The starting design was a helical minibinder of 73 residues, aimed at an IS110 family transposase from Eubacteriales.

Target: MIKENFIYVGIDLHKETHTAVMIDCYNQKLGEITFPNRPADFPKLVTKVKKCNTDGKEVVYGLENAYGYGRALAVWLIDKGYLVKDVNTAISHRQAKHRGAMYRKSDSDDVEAIALATLNMLDKLPNACPNDAY

Starting design: SLVQRVIDLFREFGLDDYAESLQDVYEDTGDGDDVVDFAEMQIEMLANEGDESLAEIIADLEEAVNELKESLQ

The binder's second and third helices lay against a mostly helical patch of the target. Binder Phe38, Met41 and Met45 gathered around target Pro43, while acidic side chains paired with target Arg38, Lys44, Lys50, Lys51 and Lys80. All structures and effects on binding here came from computer predictions of the interface, not from measurements.

## Mutant 1: Asp17Lys

Binder Asp17, in the second helix, formed a salt bridge with target Arg38. Swapping it for lysine was predicted to be very harmful. The binder no longer had a reliable placement, probably because an attraction had become a repulsion between positive charges.

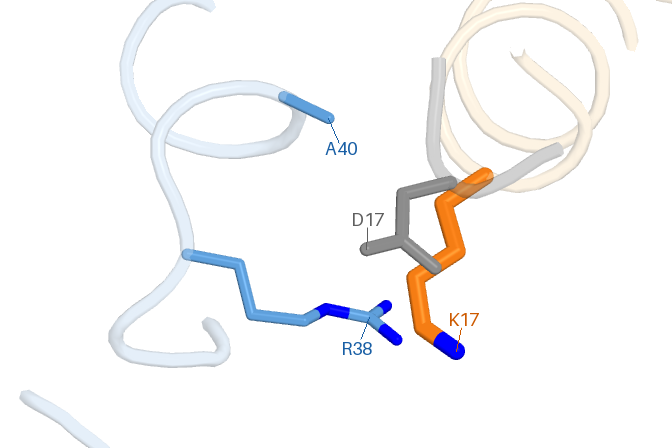
Asp17Lys near target Arg38 and Ala40, with the old side chain gray, the new one orange and target residues blue. Dashes in these pictures mark polar contacts in a single prediction; only those that persist from model to model count as bonds in the text.

## Mutant 2: Phe38Leu and Ser53Arg

Binder Phe38, in the third helix, rested against target Pro43 and Lys44; Ser53, in the fourth, had no lasting target contact. This mutant ranked far higher and became the best design so far.

Leu38 kept both contacts, and Arg53 made none. Binder Val25, Asp31 and Asp34 gained contacts with target Lys44, Lys51 and Thr47, respectively, while binder Ser21 stopped nestling against target Ala40. The smaller leucine may have let the helices settle closer, though neither substitution was tested alone.

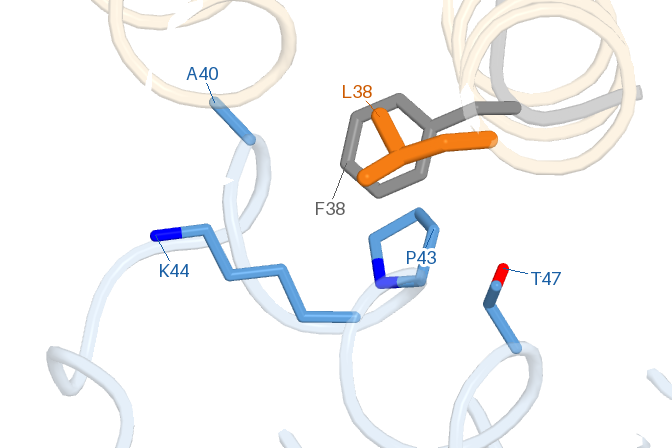
Phe38Leu with target Ala40, Pro43, Lys44 and Thr47.

## Mutant 3: Tyr18Leu and Gln42Leu

Both binder residues met target Ala40: Tyr18 leaned on it, and Gln42 hydrogen-bonded to its backbone. The pair was computed to be strongly unfavorable, leaving the binder's position uncertain. Leucine cannot supply that hydrogen bond, but losing the aromatic ring could also have mattered.

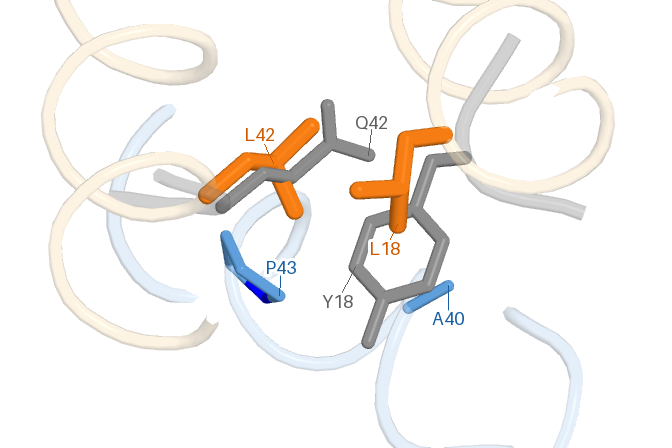
Tyr18Leu and Gln42Leu by target Ala40 and Pro43.

## Mutant 4: Asp24Ser

Binder Asp24 made a salt bridge with target Lys44 but sat near the similarly charged target Asp41. Serine was predicted to be harmless and was not kept. It hydrogen-bonded to Lys44, so giving up an attraction and a repulsion together may have evened out.

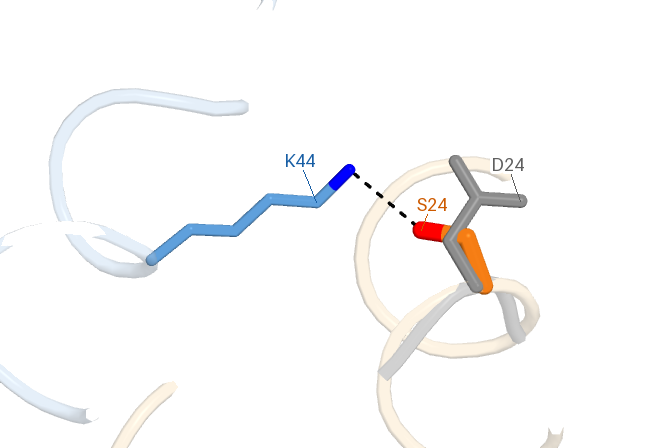
Asp24Ser beside target Lys44.

## Mutant 5: Tyr18Phe and Met45Gln

Binder Tyr18 touched target Ala40, and Met45 covered target Pro39, Pro43 and Trp76. The mutant ranked far lower, with no dependable binding arrangement. A polar amide seems a poor match for those nonpolar rings, although this pair could not separate its effect from that of the lost tyrosine hydroxyl.

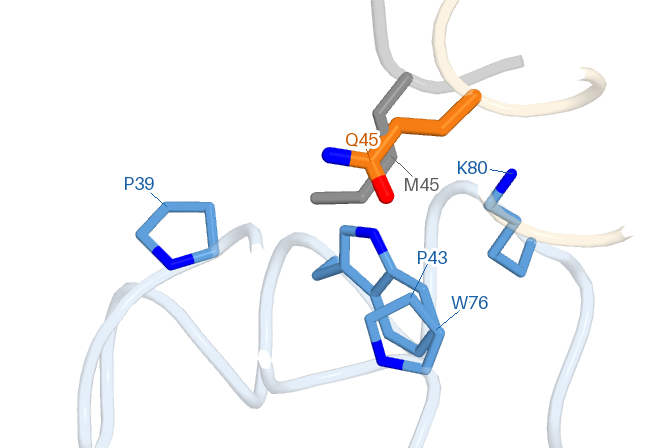
Met45Gln among target Pro39, Pro43, Trp76 and Lys80.

## Mutant 6: Met45Ile

Binder Met45, still over target Pro39, Pro43 and Trp76, was now changed alone. Isoleucine was computed to be favorable and was carried forward. It touched the same three residues, and its stiffer, branched shape may have fitted them more snugly. Binder Asp24 also lost its close approach to target Asp41.

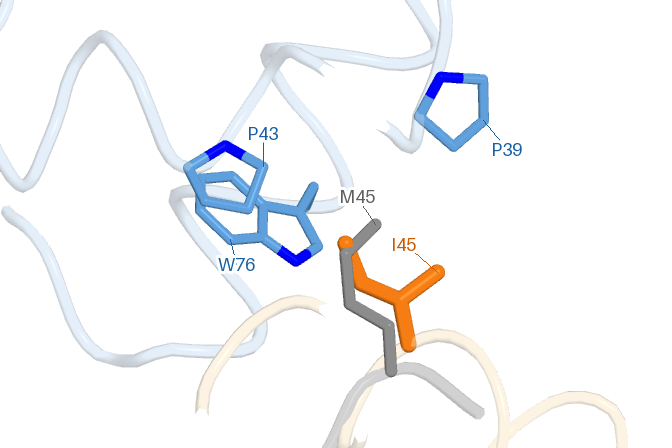
Met45Ile against target Pro39, Pro43 and Trp76.

## Mutant 7: Ala55Val

Binder Ala55, in the fourth helix, had no persistent contact with the target. Valine left the ranking essentially unchanged and was dropped. It too stayed clear of the interface.

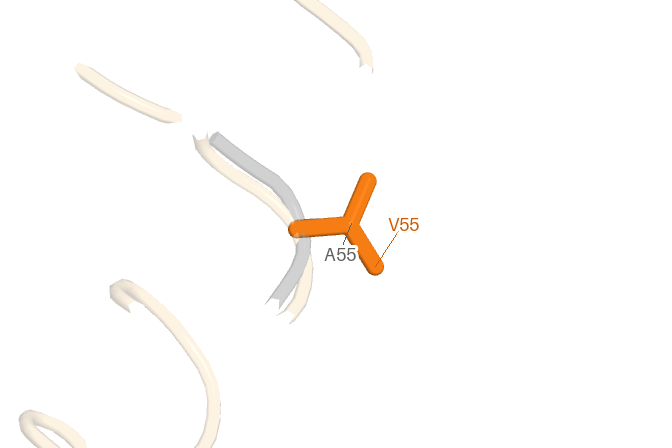
Ala55Val, with no target residue close enough to draw.

## Mutant 8: Asp24Ser and Leu38Val

Binder Asp24 paired with target Lys44, while Leu38 lay against target Pro43 and Lys44. Together the substitutions were predicted to be helpful, giving a new best design so far.

Ser24 hydrogen-bonded to Lys44. Val38 kept leucine's partners and added target Thr47, which binder Asp37 now also leaned on. Since Asp24Ser alone had been neutral in an earlier background, valine was the likelier contributor, perhaps by allowing a closer approach.

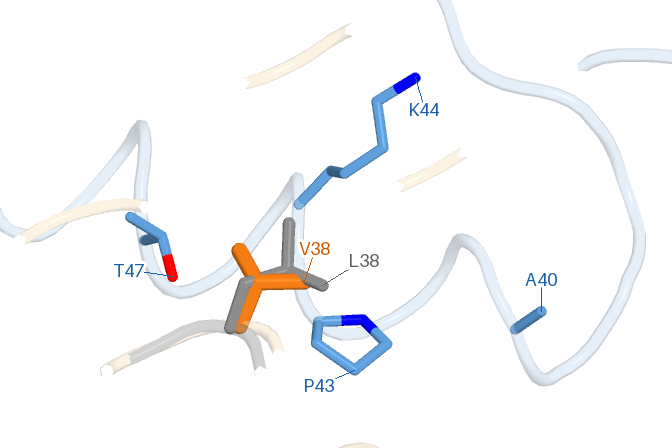
Leu38Val with target Ala40, Pro43, Lys44 and Thr47.

## Mutant 9: Met41Gln

Binder Met41 stretched across target Pro43, Val46, Trp76 and Lys80. With glutamine, the design ranked about the same, so methionine stayed. Gln41 retained Pro43 and Val46 and hydrogen-bonded to target Thr47. That bond may have offset losing Trp76 and Lys80, along with binder Val38's contact with target Lys44.

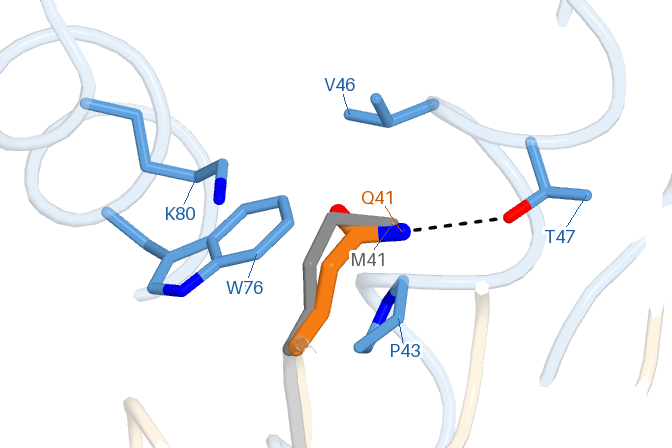
Met41Gln amid target Pro43, Val46, Thr47, Trp76 and Lys80.

## Mutant 10: Asp37Glu and Glu63Ala

Binder Asp37 touched and hydrogen-bonded to target Thr47 and formed a salt bridge with Lys50; binder Glu63 had no regular target partner. The pair was computed to be neutral and was set aside. Glu37 reproduced aspartate's contacts, suggesting room for a longer acid, and Ala63 made none.

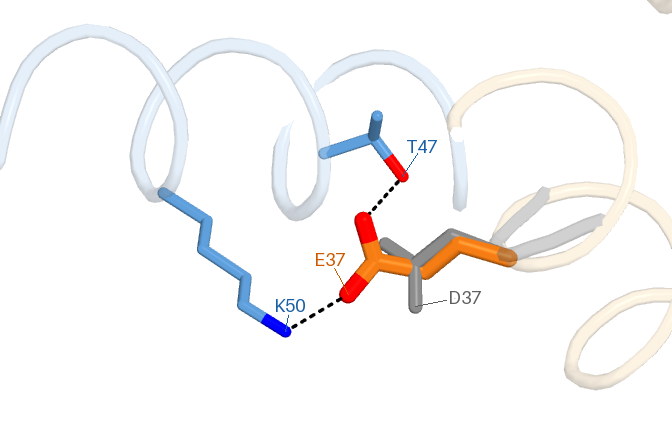
Asp37Glu next to target Thr47 and Lys50.

## Mutant 11: Glu27Asp and Asn48Ala

Neither binder Glu27, in the second helix, nor Asn48, in the third, consistently touched the target. These substitutions were predicted to be harmless but were not adopted. The replacements made no lasting contacts either.

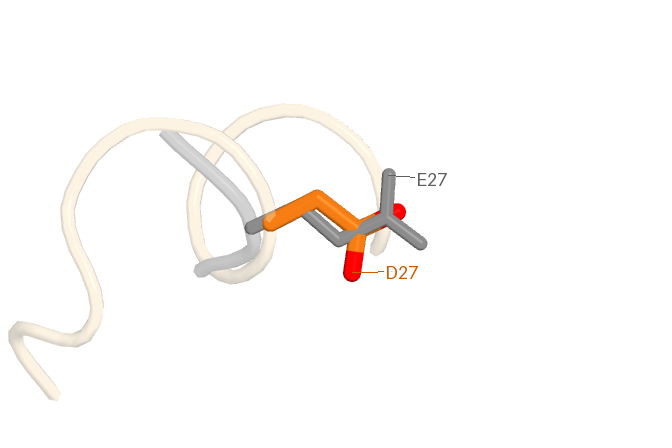
Glu27Asp, with no target residue near enough to show.

## Mutant 12: Gln42Asn and Ile45Leu

Binder Gln42 hydrogen-bonded to the backbone of target Ala40, and Ile45 sat on target Pro39, Pro43 and Trp76. Though chemically conservative, the pair was computed to be highly unfavorable.

Asn42 only grazed Ala40 and Pro43, and Leu45 merely brushed Pro39 and Trp76. Binder Val38 lost target Lys44, although binder Ser21 rested on Ala40 again. Asparagine may have been too short, leucine the wrong shape, or both.

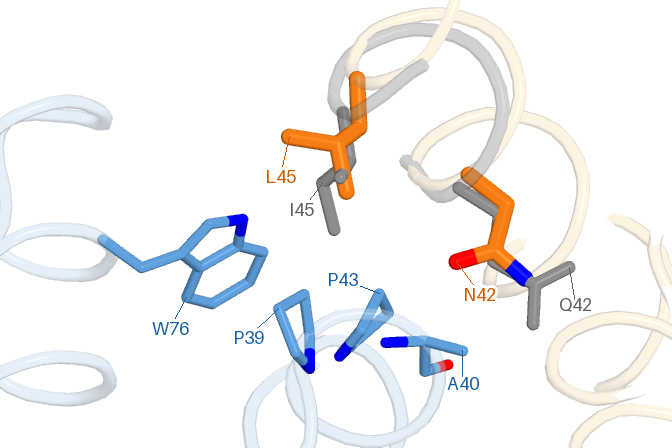
Gln42Asn and Ile45Leu with target Pro39, Ala40, Pro43 and Trp76.

## Mutant 13: Asp37Glu and Asn48Ala

Binder Asp37 engaged target Thr47 and Lys50, whereas Asn48 had no stable target contact. The ranking hardly moved, and neither substitution was kept. Glutamate again preserved the hydrogen bond and salt bridge, while Ala48 stayed out of contact.

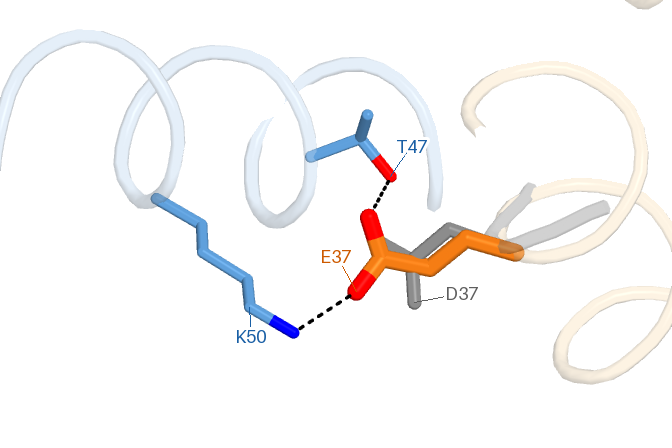
Asp37Glu facing target Thr47 and Lys50.

## Mutant 14: Ser21Tyr and Ile45Tyr

Binder Ser21 hydrogen-bonded to target Asp41 and the Ala40 backbone, and Ile45 covered target Pro39, Pro43 and Trp76. Two tyrosines were predicted to be severely harmful. No convincing complex emerged, plausibly because one or both rings were too bulky for these close contacts.

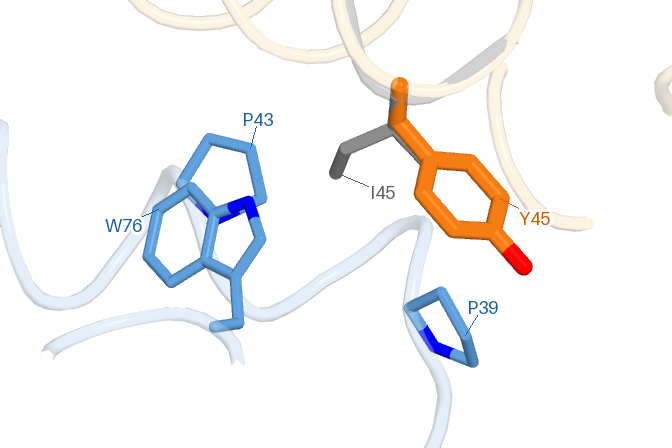
Ile45Tyr, laid onto the earlier design's pose, with target Pro39, Pro43 and Trp76.

## Mutant 15: Ser21Phe and Ser24Glu

Binder Ser21 bonded to target Ala40 and Asp41, and Ser24 to target Lys44. This mutant ranked much lower than the best design so far.

The binder shifted, putting Phe21 against target Pro43, Lys44 and Thr47 and leaving Glu24 without a steady partner. Binder Asp28 and Asp34 gained salt bridges to target Lys51 and Lys50, respectively. However, binder Asp17 and Glu20 lost contacts with target Arg38, as did binder Val25 with Lys44. The large ring may have forced the move, though the glutamate could have contributed.

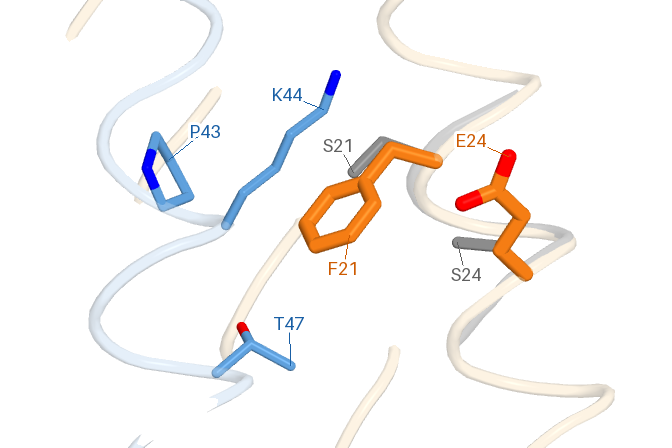
Ser21Phe and Ser24Glu, with the old binder laid onto the new pose, near target Pro43, Lys44 and Thr47.

## Mutant 16: Tyr18Phe and Glu20Tyr

Binder Tyr18 lay against target Ala40, and Glu20 formed a salt bridge with target Arg38. The pair was computed to be neutral and was not retained.

Phe18 still touched Ala40, Tyr20 only skimmed Arg38, and binder Val38 lost target Lys44. Glu20's salt bridge thus seemed dispensable. The tolerance of Phe18 here also pointed to Met45Gln as the likelier problem in mutant 5.

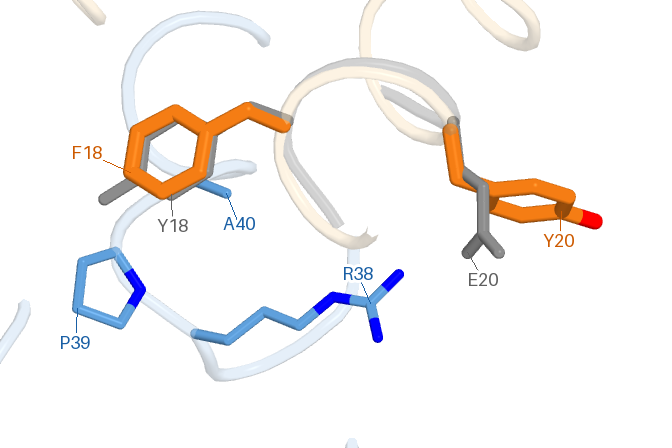
Tyr18Phe and Glu20Tyr by target Arg38, Pro39 and Ala40.

## The final design

The best design overall was mutant 8, carrying Asp24Ser, Phe38Val, Met45Ile and Ser53Arg. It ranked far higher than the start, with a confidently predicted interface.

Final design: SLVQRVIDLFREFGLDDYAESLQSVYEDTGDGDDVVDVAEMQIEILANEGDERLAEIIADLEEAVNELKESLQ

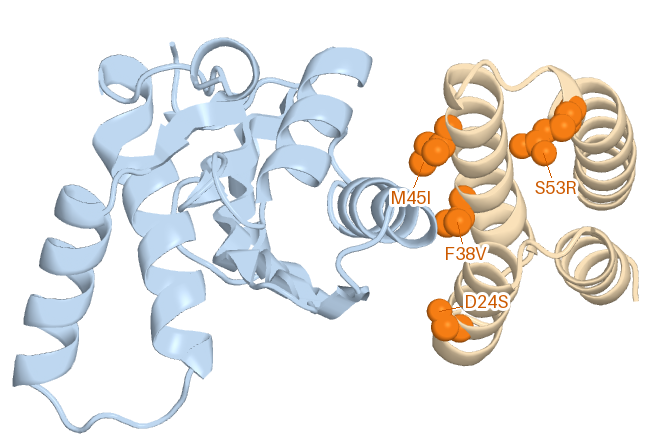
The final complex, with the target pale blue, the binder pale orange and side chains that differ from the start as orange spheres.

## What this target wants

The predictions favored compact nonpolar side chains around target Pro43: valine at binder position 38, and isoleucine at 45 against target Pro39 and Trp76. Glutamine, leucine and tyrosine at 45 all appeared in much poorer mutants, though always with a second substitution. Binder position 41 accepted methionine or glutamine.

Around target Ala40, the favored designs had an aromatic ring at binder position 18, a small hydrogen-bonding serine at 21, and a glutamine at 42 that reached the target backbone. Paired substitutions argued, less conclusively, against bulk at 21 and against shortening or removing the amide at 42.

Along the target's positively charged edges, the predictions favored aspartate at binder position 17, facing Arg38, and either acid at 37, facing Lys50. Serine sufficed at 24, and binder Asp31, Asp34 and Glu44 supplied further salt bridges that were never tested. The clearest single change to avoid was a positive charge at position 17.